The target is a type II toxin-antitoxin system RelE/ParE family toxin from bacteria.

Target sequence: MNHHILFTPQALEDLAQLDTPVAKRIIEKIQWLAEHLDQIQPETLTGAFANLYKLRVGHWRILYTIDAAQSQLTIHVIAHRRNVYKT

Starting nanobody, numbered sequentially along the chain: QVQLVESGGGLVQAGDSLRLACAASGISITYLSMGWFRQAPGKEREYIARITRVGGTTYYADSVKGRYTISRDNAKNTAYLQMNSLKPEDTANYYCAASFINGPGTKPDDFAYWGQGTQVTVSS

Modelled complex:
């Protein structure tokens, strides 16, 4: 099932600061995630962030939420791995 | 599979107007800054115009300022280039491009996605 992809204003600013080839690769992986989400176990952040998931793309981490009722995938943050909570 | 597809090119006479369209698929242009470039045979690709994703601020190369207008219709997922007072030196293949960078930059390398181009030929 394909999920609809939304980007927060923060995620768009994060994308804008990346080298263009890196941003394209991240977009491709997000699109792959949206197509395969019902076939995988998303990686969660620990504890109080129970509905916040992490996608790994090279040195980058994409933090997202899923609204299964609306088939919606929302991208909140794209950050270097050193700036993300370890889970 | 982000795709940009230009349309609206053709053969026109000097002084005529023409409107190009750039239809996007695979991503919403609400997330993108949109731009137009052109390339005449034997020349390098030339920046023409850019419109930001937020606020719709527009920027133009000096060679087309006052004659061309870039716009966007987010509901139709389409960007436009209105070209007025066309001259033979405007003859070129016109390319739509899209960028995640939301600024006035003109470098082709800053644009993530490119259309195939549409030919505009302006005869005297």
């Amino acid at each position: 099932m394909n999920h609809h992809i939304l980007f927060t204003p923060q995620a768009l600013e994060d994308l804008a600061q990346l080298d263009t080839p890196v941003a394209k690769r991240i977009i491709e992986k997000i699109q792959w995630l949206a197509e395969h989400l019902d076939q995988i176990q998303p990686e969660t952040l620990t504890g109080a962030f129970a509905n916040l998931y992490k996608l790994r793309v090279g040195h980058w981490r994409i933090l997202y939420t899923i609204d299964a009722a609306q088939s919606q995938l929302t991208i909140h943050v794209i950050a270097h791995r050193r700036n993300v909570y370890k889970t | 599979q982000v795709q940009l597809v230009e349309s609206g090119g053709g053969l026109v006479q000097a002084g005529d107007s023409l409107r190009l369209a750039c239809a996007a698929s695979g991503i919403s242009i609400t997330y993108l800054s949109m731009g137009w470039f052109r390339q005449a045979p034997g020349k390098e690709r030339e920046y023409i115009a850019r419109i930001t994703r937020v606020g719709g601020t527009t920027y133009y190369a000096d060679s087309v300022k006052g004659r061309y207008t870039i716009s966007r219709d987010n509901a139709k997922n389409t960007a436009y280039l209105q070209m007025n007072s066309l001259k033979p030196e405007d003859t070129a293949n016109y390319y739509c491009a899209a960028s995640f960078i939301n600024g006035p930059g003109t470098k082709p390398d800053d644009f993530a996605y490119w259309g195939q181009g549409t030919q505009v030929t302006v005869s005297s």

All structures and binding effects described here, however plausible, are computed rather than measured.

## Variant 1

What follows from changing the binder's M to I at position 34 (CDR1) and V to D at position 54 (CDR2)?

Prediction: The modelled interface improves. Neither position contacts the target consistently before or after, but binder Y31 gains a hydrogen bond to the backbone of target I5. The effect may be indirect, and neither replacement can be credited alone. This variant becomes the parent sequence.

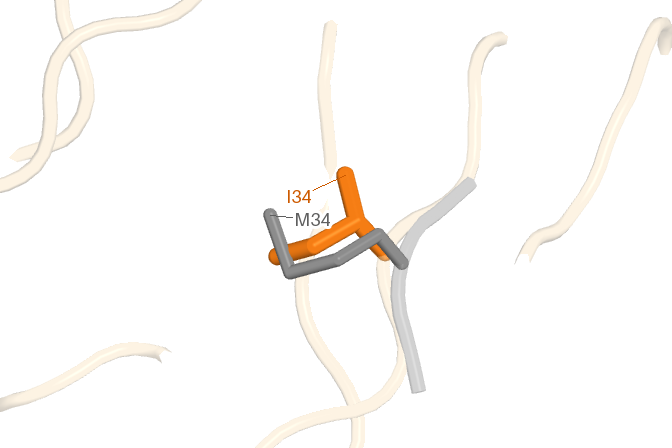
M to I at position 34, with no target residue near enough to draw; close-ups show old side chains gray, new ones orange and target residues blue. Each close-up shows one of several predicted models, with close polar atoms joined by dashes; the text follows the consensus of the predictions, so the two can differ.

## Variant 2

How does the binder fare with F to I at position 100 and A to W at position 112, both in CDR3?

Prediction: Predicted affinity falls sharply. In the parent, F100 rests against target L15, A23, K24 and I27, while A112 touches K24 and hydrogen-bonds to it through the backbone. The variant cannot be placed reliably. Lost aromatic surface, crowding at position 112, or both could be responsible.

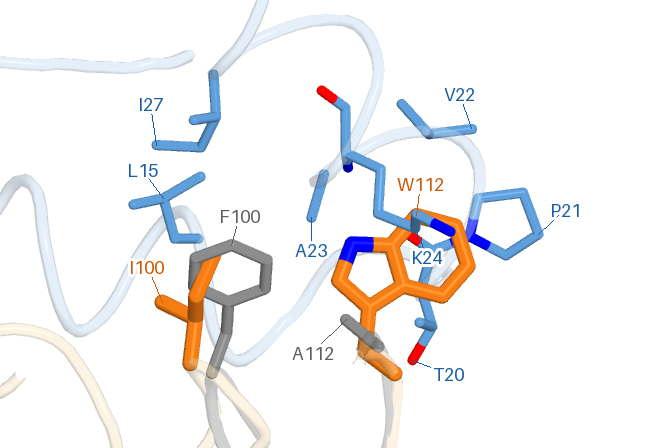
F to I at position 100 and A to W at position 112, overlaid on the parent's pose near target L15, A23, K24 and I27.

## Variant 3

What does I to Q at position 27, in CDR1, do?

Prediction: The modelled interface deteriorates badly. Binder I27 grazes target I27 and Q31, whereas glutamine brushes only Q31. The binder shifts, losing Y31's hydrogen bond to target I5 and A112's packing against target K24. The isoleucine may help shape its loop.

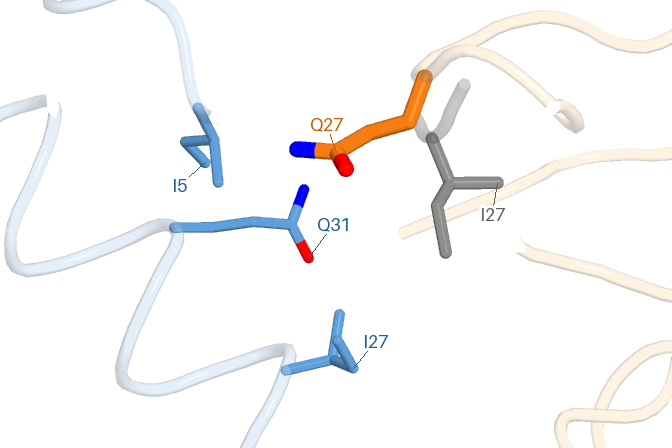
I to Q at position 27, with target I5, I27 and Q31.

## Variant 4

What happens with S to I at position 28, in CDR1?

Prediction: Predicted affinity holds steady. Serine has no lasting target contact, and isoleucine only skims target I5. Binder Y31 loses its hydrogen bond to I5, with no evident net cost. The parent sequence is kept.

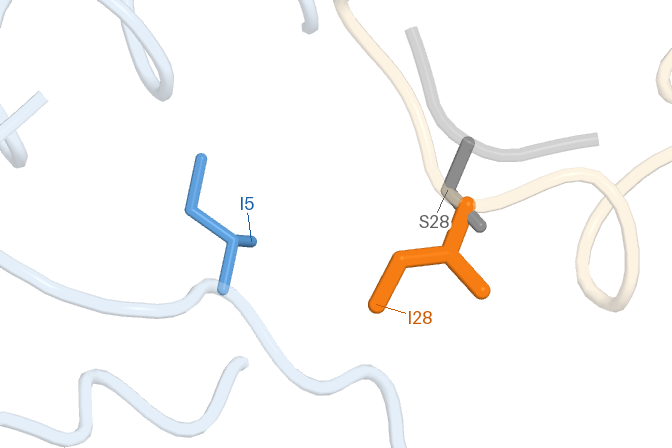
S to I at position 28, beside target I5.

## Variant 5

Does G to S at position 105, in CDR3, matter?

Prediction: The variant comes out level in the prediction and is not adopted. Neither residue engages the target, and the loop apparently accommodates a small side chain.

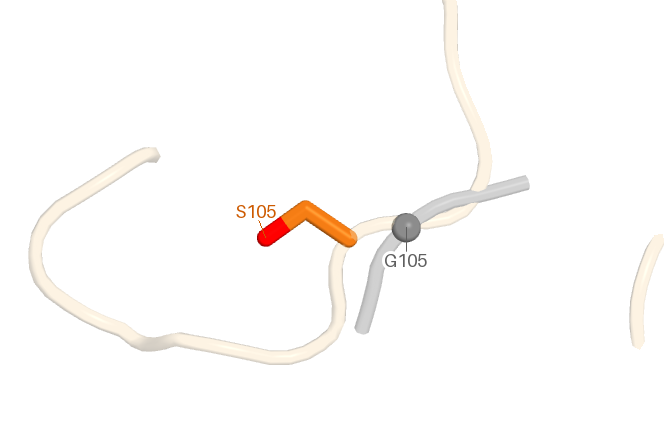
G to S at position 105, with no target residue near enough to draw.

## Variant 6

What comes of Y to E at position 31 (CDR1) with Y to W at position 113 (CDR3)?

Prediction: The pair is expected to reduce affinity greatly. Binder Y31 lies against target F7 and L12 besides bonding to I5, and binder Y113 leans on target K24. No dependable binding arrangement emerges for the variant. Charged glutamate probably suits that hydrophobic patch poorly, but the tryptophan may also contribute.

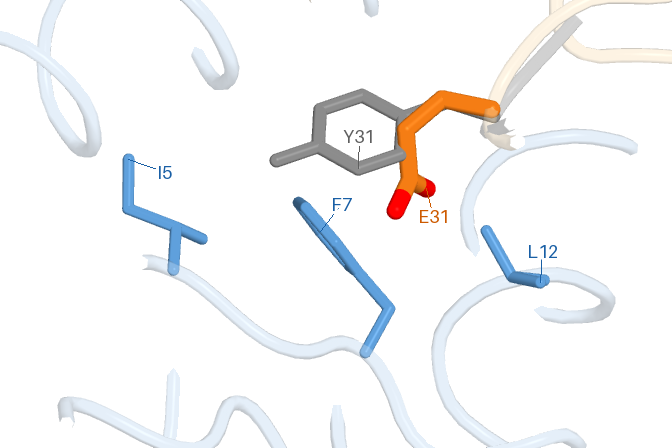
Y to E at position 31, overlaid on the parent's pose near target I5, F7 and L12.

## Variant 7

How does G to S at position 26, in CDR1, turn out?

Prediction: The modelled interface is about as good as before. Both residues hydrogen-bond to target Q31 through their backbone, which needs no particular side chain. Binder Y31's bond to target I5 again disappears without evident penalty. Glycine stays.

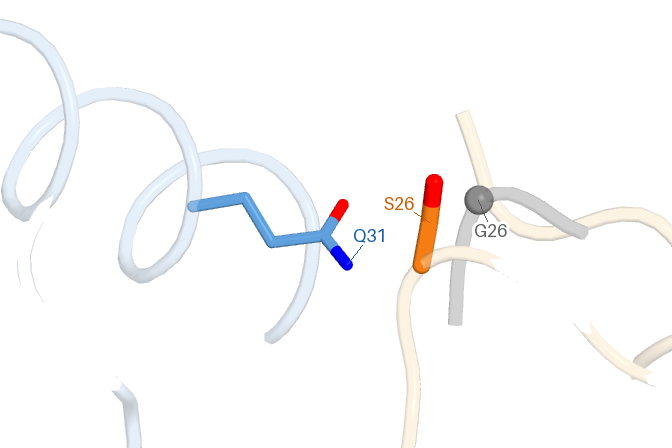
G to S at position 26, beside target Q31.

## Variant 8

What results from T to S at position 52 (CDR2) with I to R at position 101 (CDR3)?

Prediction: Predicted affinity hardly moves. Position 52 makes no consistent contact either way. Binder I101 grazes target A16, while arginine sits against A16 and hydrogen-bonds to the backbones of A16 and L18. These added contacts bring the pair no net gain, perhaps because they merely replace bonds to water. Neither replacement is kept.

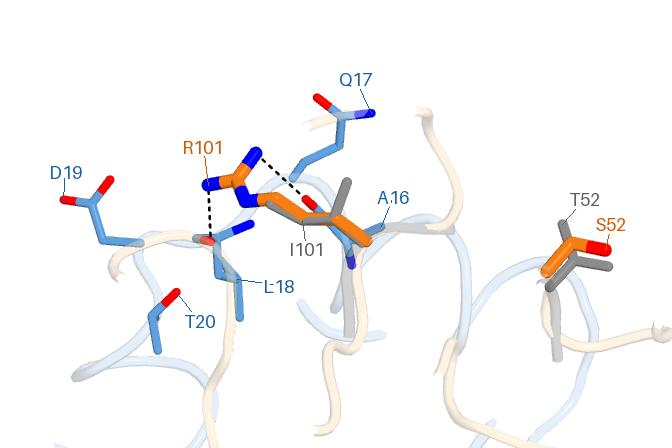
I to R at position 101 and T to S at position 52, with target A16 through T20.

## Variant 9

What is the effect of Y to W at position 31, in CDR1?

Prediction: Predicted affinity rises sharply. Tyrosine bonds to the backbone of target I5 and contacts F7 and L12. Tryptophan gives up that bond and L12, instead nestling against target I5, F7 and I27. Its broader ring system probably covers more of this hydrophobic surface, which spans a strand and a helix. This variant becomes the parent sequence.

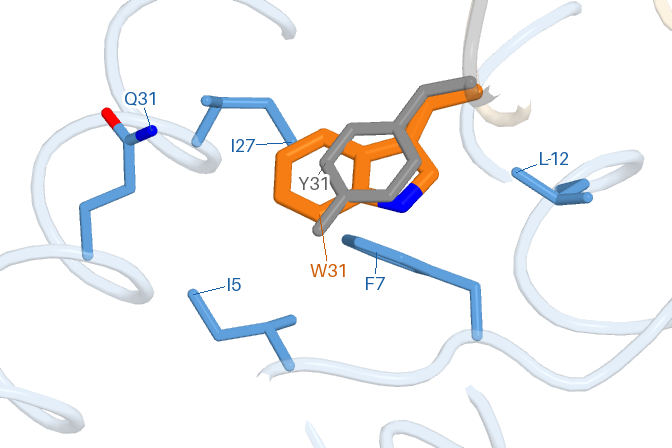
Y to W at position 31, with target I5, F7, L12, I27 and Q31.

## Variant 10

How does the binder respond to I to T at position 27?

Prediction: It comes out far behind in the prediction. The isoleucine touches target I27 and Q31 only lightly, yet with threonine the complex cannot be modelled confidently. Such faint contacts do not explain the loss. Since glutamine is also polar, the loop may need hydrophobic support here.

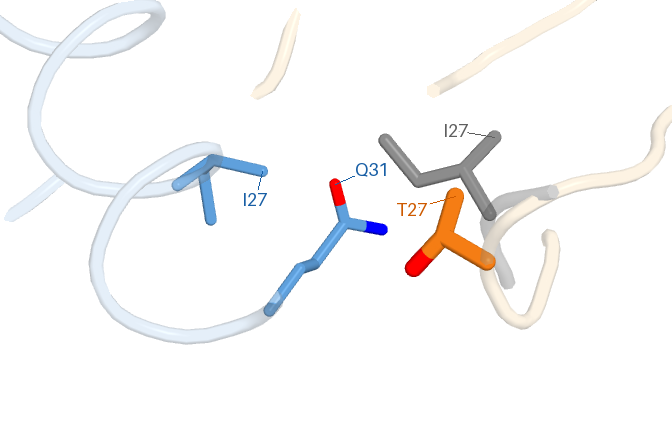
I to T at position 27, overlaid on the parent's pose near target I27 and Q31.

## Variant 11

What if I to T at position 27 is combined with N to V at position 102, in CDR3?

Prediction: The modelled interface deteriorates severely. The parent's light contacts, from binder I27 to target I27 and Q31 and from binder N102 to target A16, give way to an uncertain placement. Threonine alone already does this, so valine offers no rescue and its own effect is unknown.

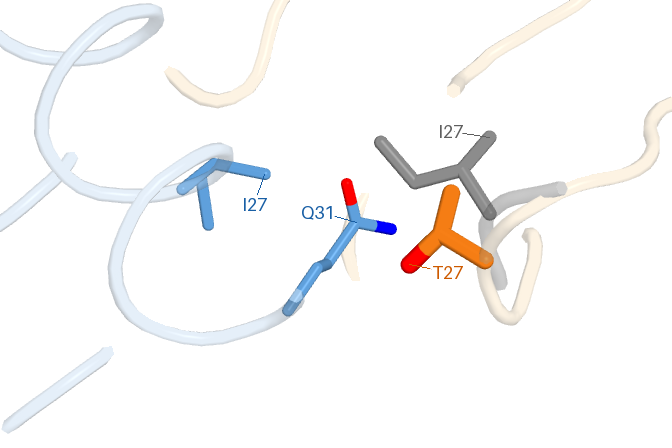
I to T at position 27 in the double variant, overlaid on the parent's pose near target I27 and Q31.

## Variant 12

Where does A to Y at position 112 leave the binder?

Prediction: The replacement is expected to reduce affinity substantially. Alanine fits against target K24 with a backbone hydrogen bond, but the tyrosine variant finds no reliable position. That close approach probably leaves little room for a ring.

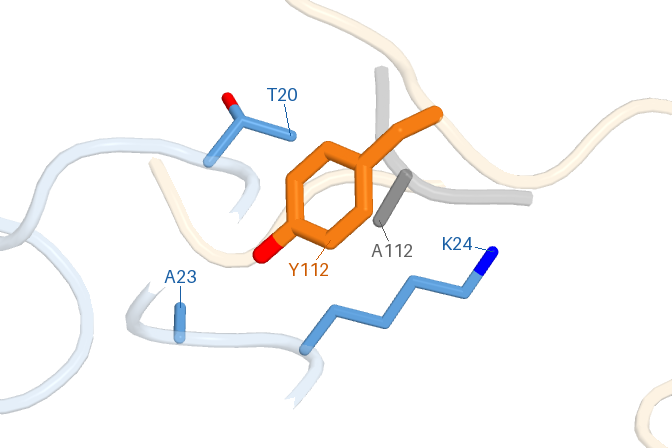
A to Y at position 112, with target T20, A23 and K24.

## Variant 13

What does Y to K at position 113 bring?

Prediction: Predicted affinity falls steeply. Binder Y113 lies against target K24, and with lysine the binding geometry becomes uncertain. An aromatic ring can cushion K24's long side chain, whereas a second positive charge may repel it.

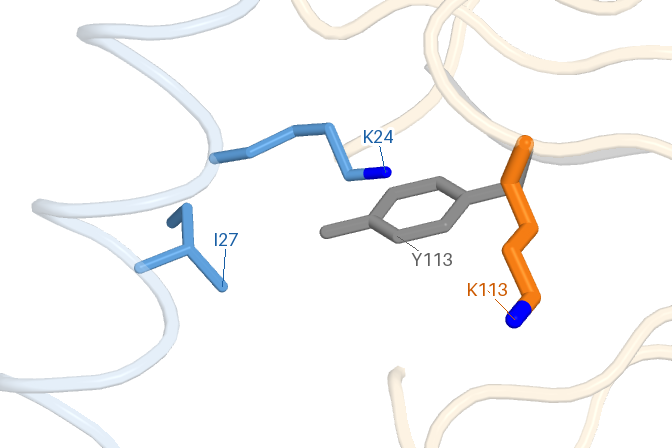
Y to K at position 113, overlaid on the parent's pose near target K24 and I27.

## Variant 14

What follows from G to F at position 26?

Prediction: The variant roughly ties with the parent in the prediction and is set aside. Phenylalanine, like glycine and serine, keeps the backbone hydrogen bond to target Q31, and its ring adds no contact.

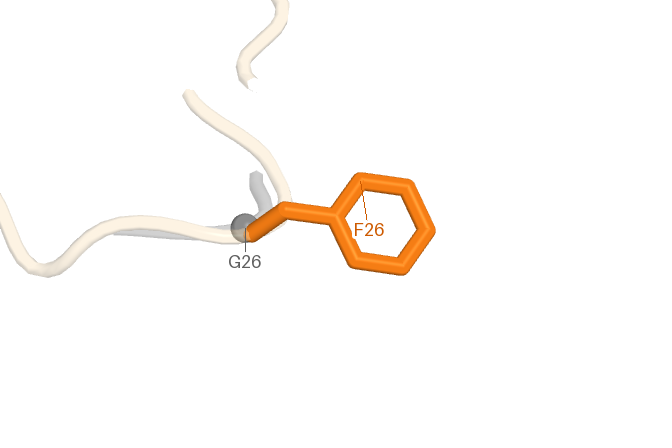
G to F at position 26, with no target residue near enough to draw.

## Variant 15

How does I to S at position 101 fare?

Prediction: Predicted affinity is essentially unchanged. Isoleucine skims target A16 and T20, serine only A16, and binder D110 loses its backbone hydrogen bond to T20. With arginine also tolerated, position 101 appears peripheral. Isoleucine is retained.

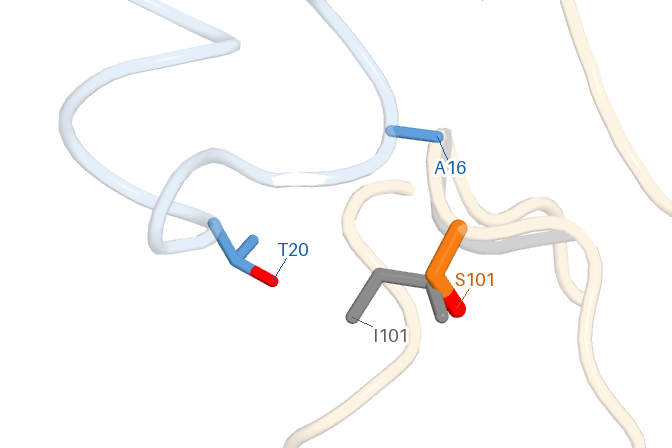
I to S at position 101, with target A16 and T20.

## Variant 16

What happens with A to Q at position 112?

Prediction: This variant comes out far behind in the prediction. Alanine's snug fit and backbone bond to target K24 give way to an unreliable placement. Glutamine is flexible but, like tyrosine and tryptophan, larger than alanine, suggesting that space is the constraint.

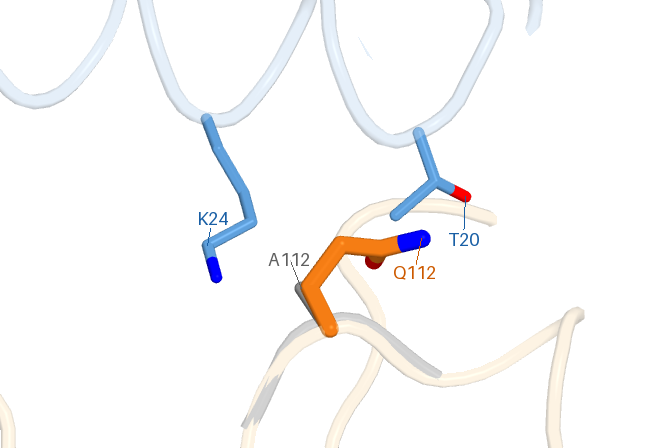
A to Q at position 112, with target T20 and K24.

## What the predictions favor

The best design is variant 9, with a confidently modelled interface and predicted affinity far above the start. It carries M to I at position 34, V to D at position 54 and Y to W at position 31.

Final sequence: QVQLVESGGGLVQAGDSLRLACAASGISITWLSIGWFRQAPGKEREYIARITRDGGTTYYADSVKGRYTISRDNAKNTAYLQMNSLKPEDTANYYCAASFINGPGTKPDDFAYWGQGTQVTVSS

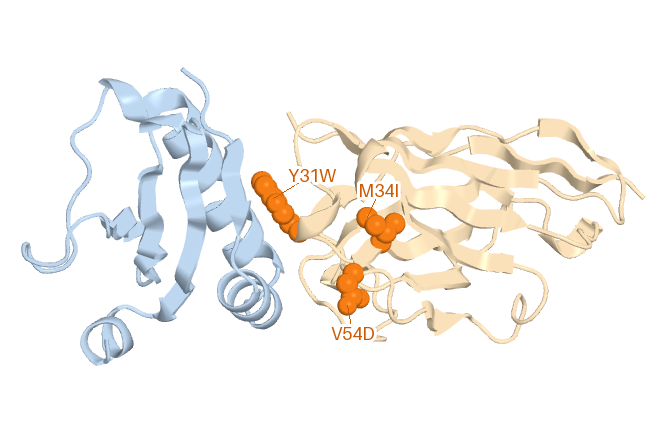
The final complex, with the target pale blue, the binder pale orange and side chains that differ from the start as orange spheres.

The predictions favor aromatic coverage of the target's hydrophobic surface: tryptophan at binder position 31 against target I5, F7 and I27, alongside binder F100 against L15, A23, K24 and I27, although F100 is never replaced alone. Around target K24, they favor a small alanine at position 112 and tyrosine at 113. Isoleucine at binder position 27 appears important despite its faint contacts.

Binder R53 adds contact with target L12, and the backbones of binder G26 and D110 bond to target Q31 and T20, respectively. Positions 26, 28, 101 and 105 tolerate the replacements tried, without predicted gain. The models argue against polar residues at binder position 27, larger side chains at 112, lysine at 113 and, less certainly, glutamate at 31.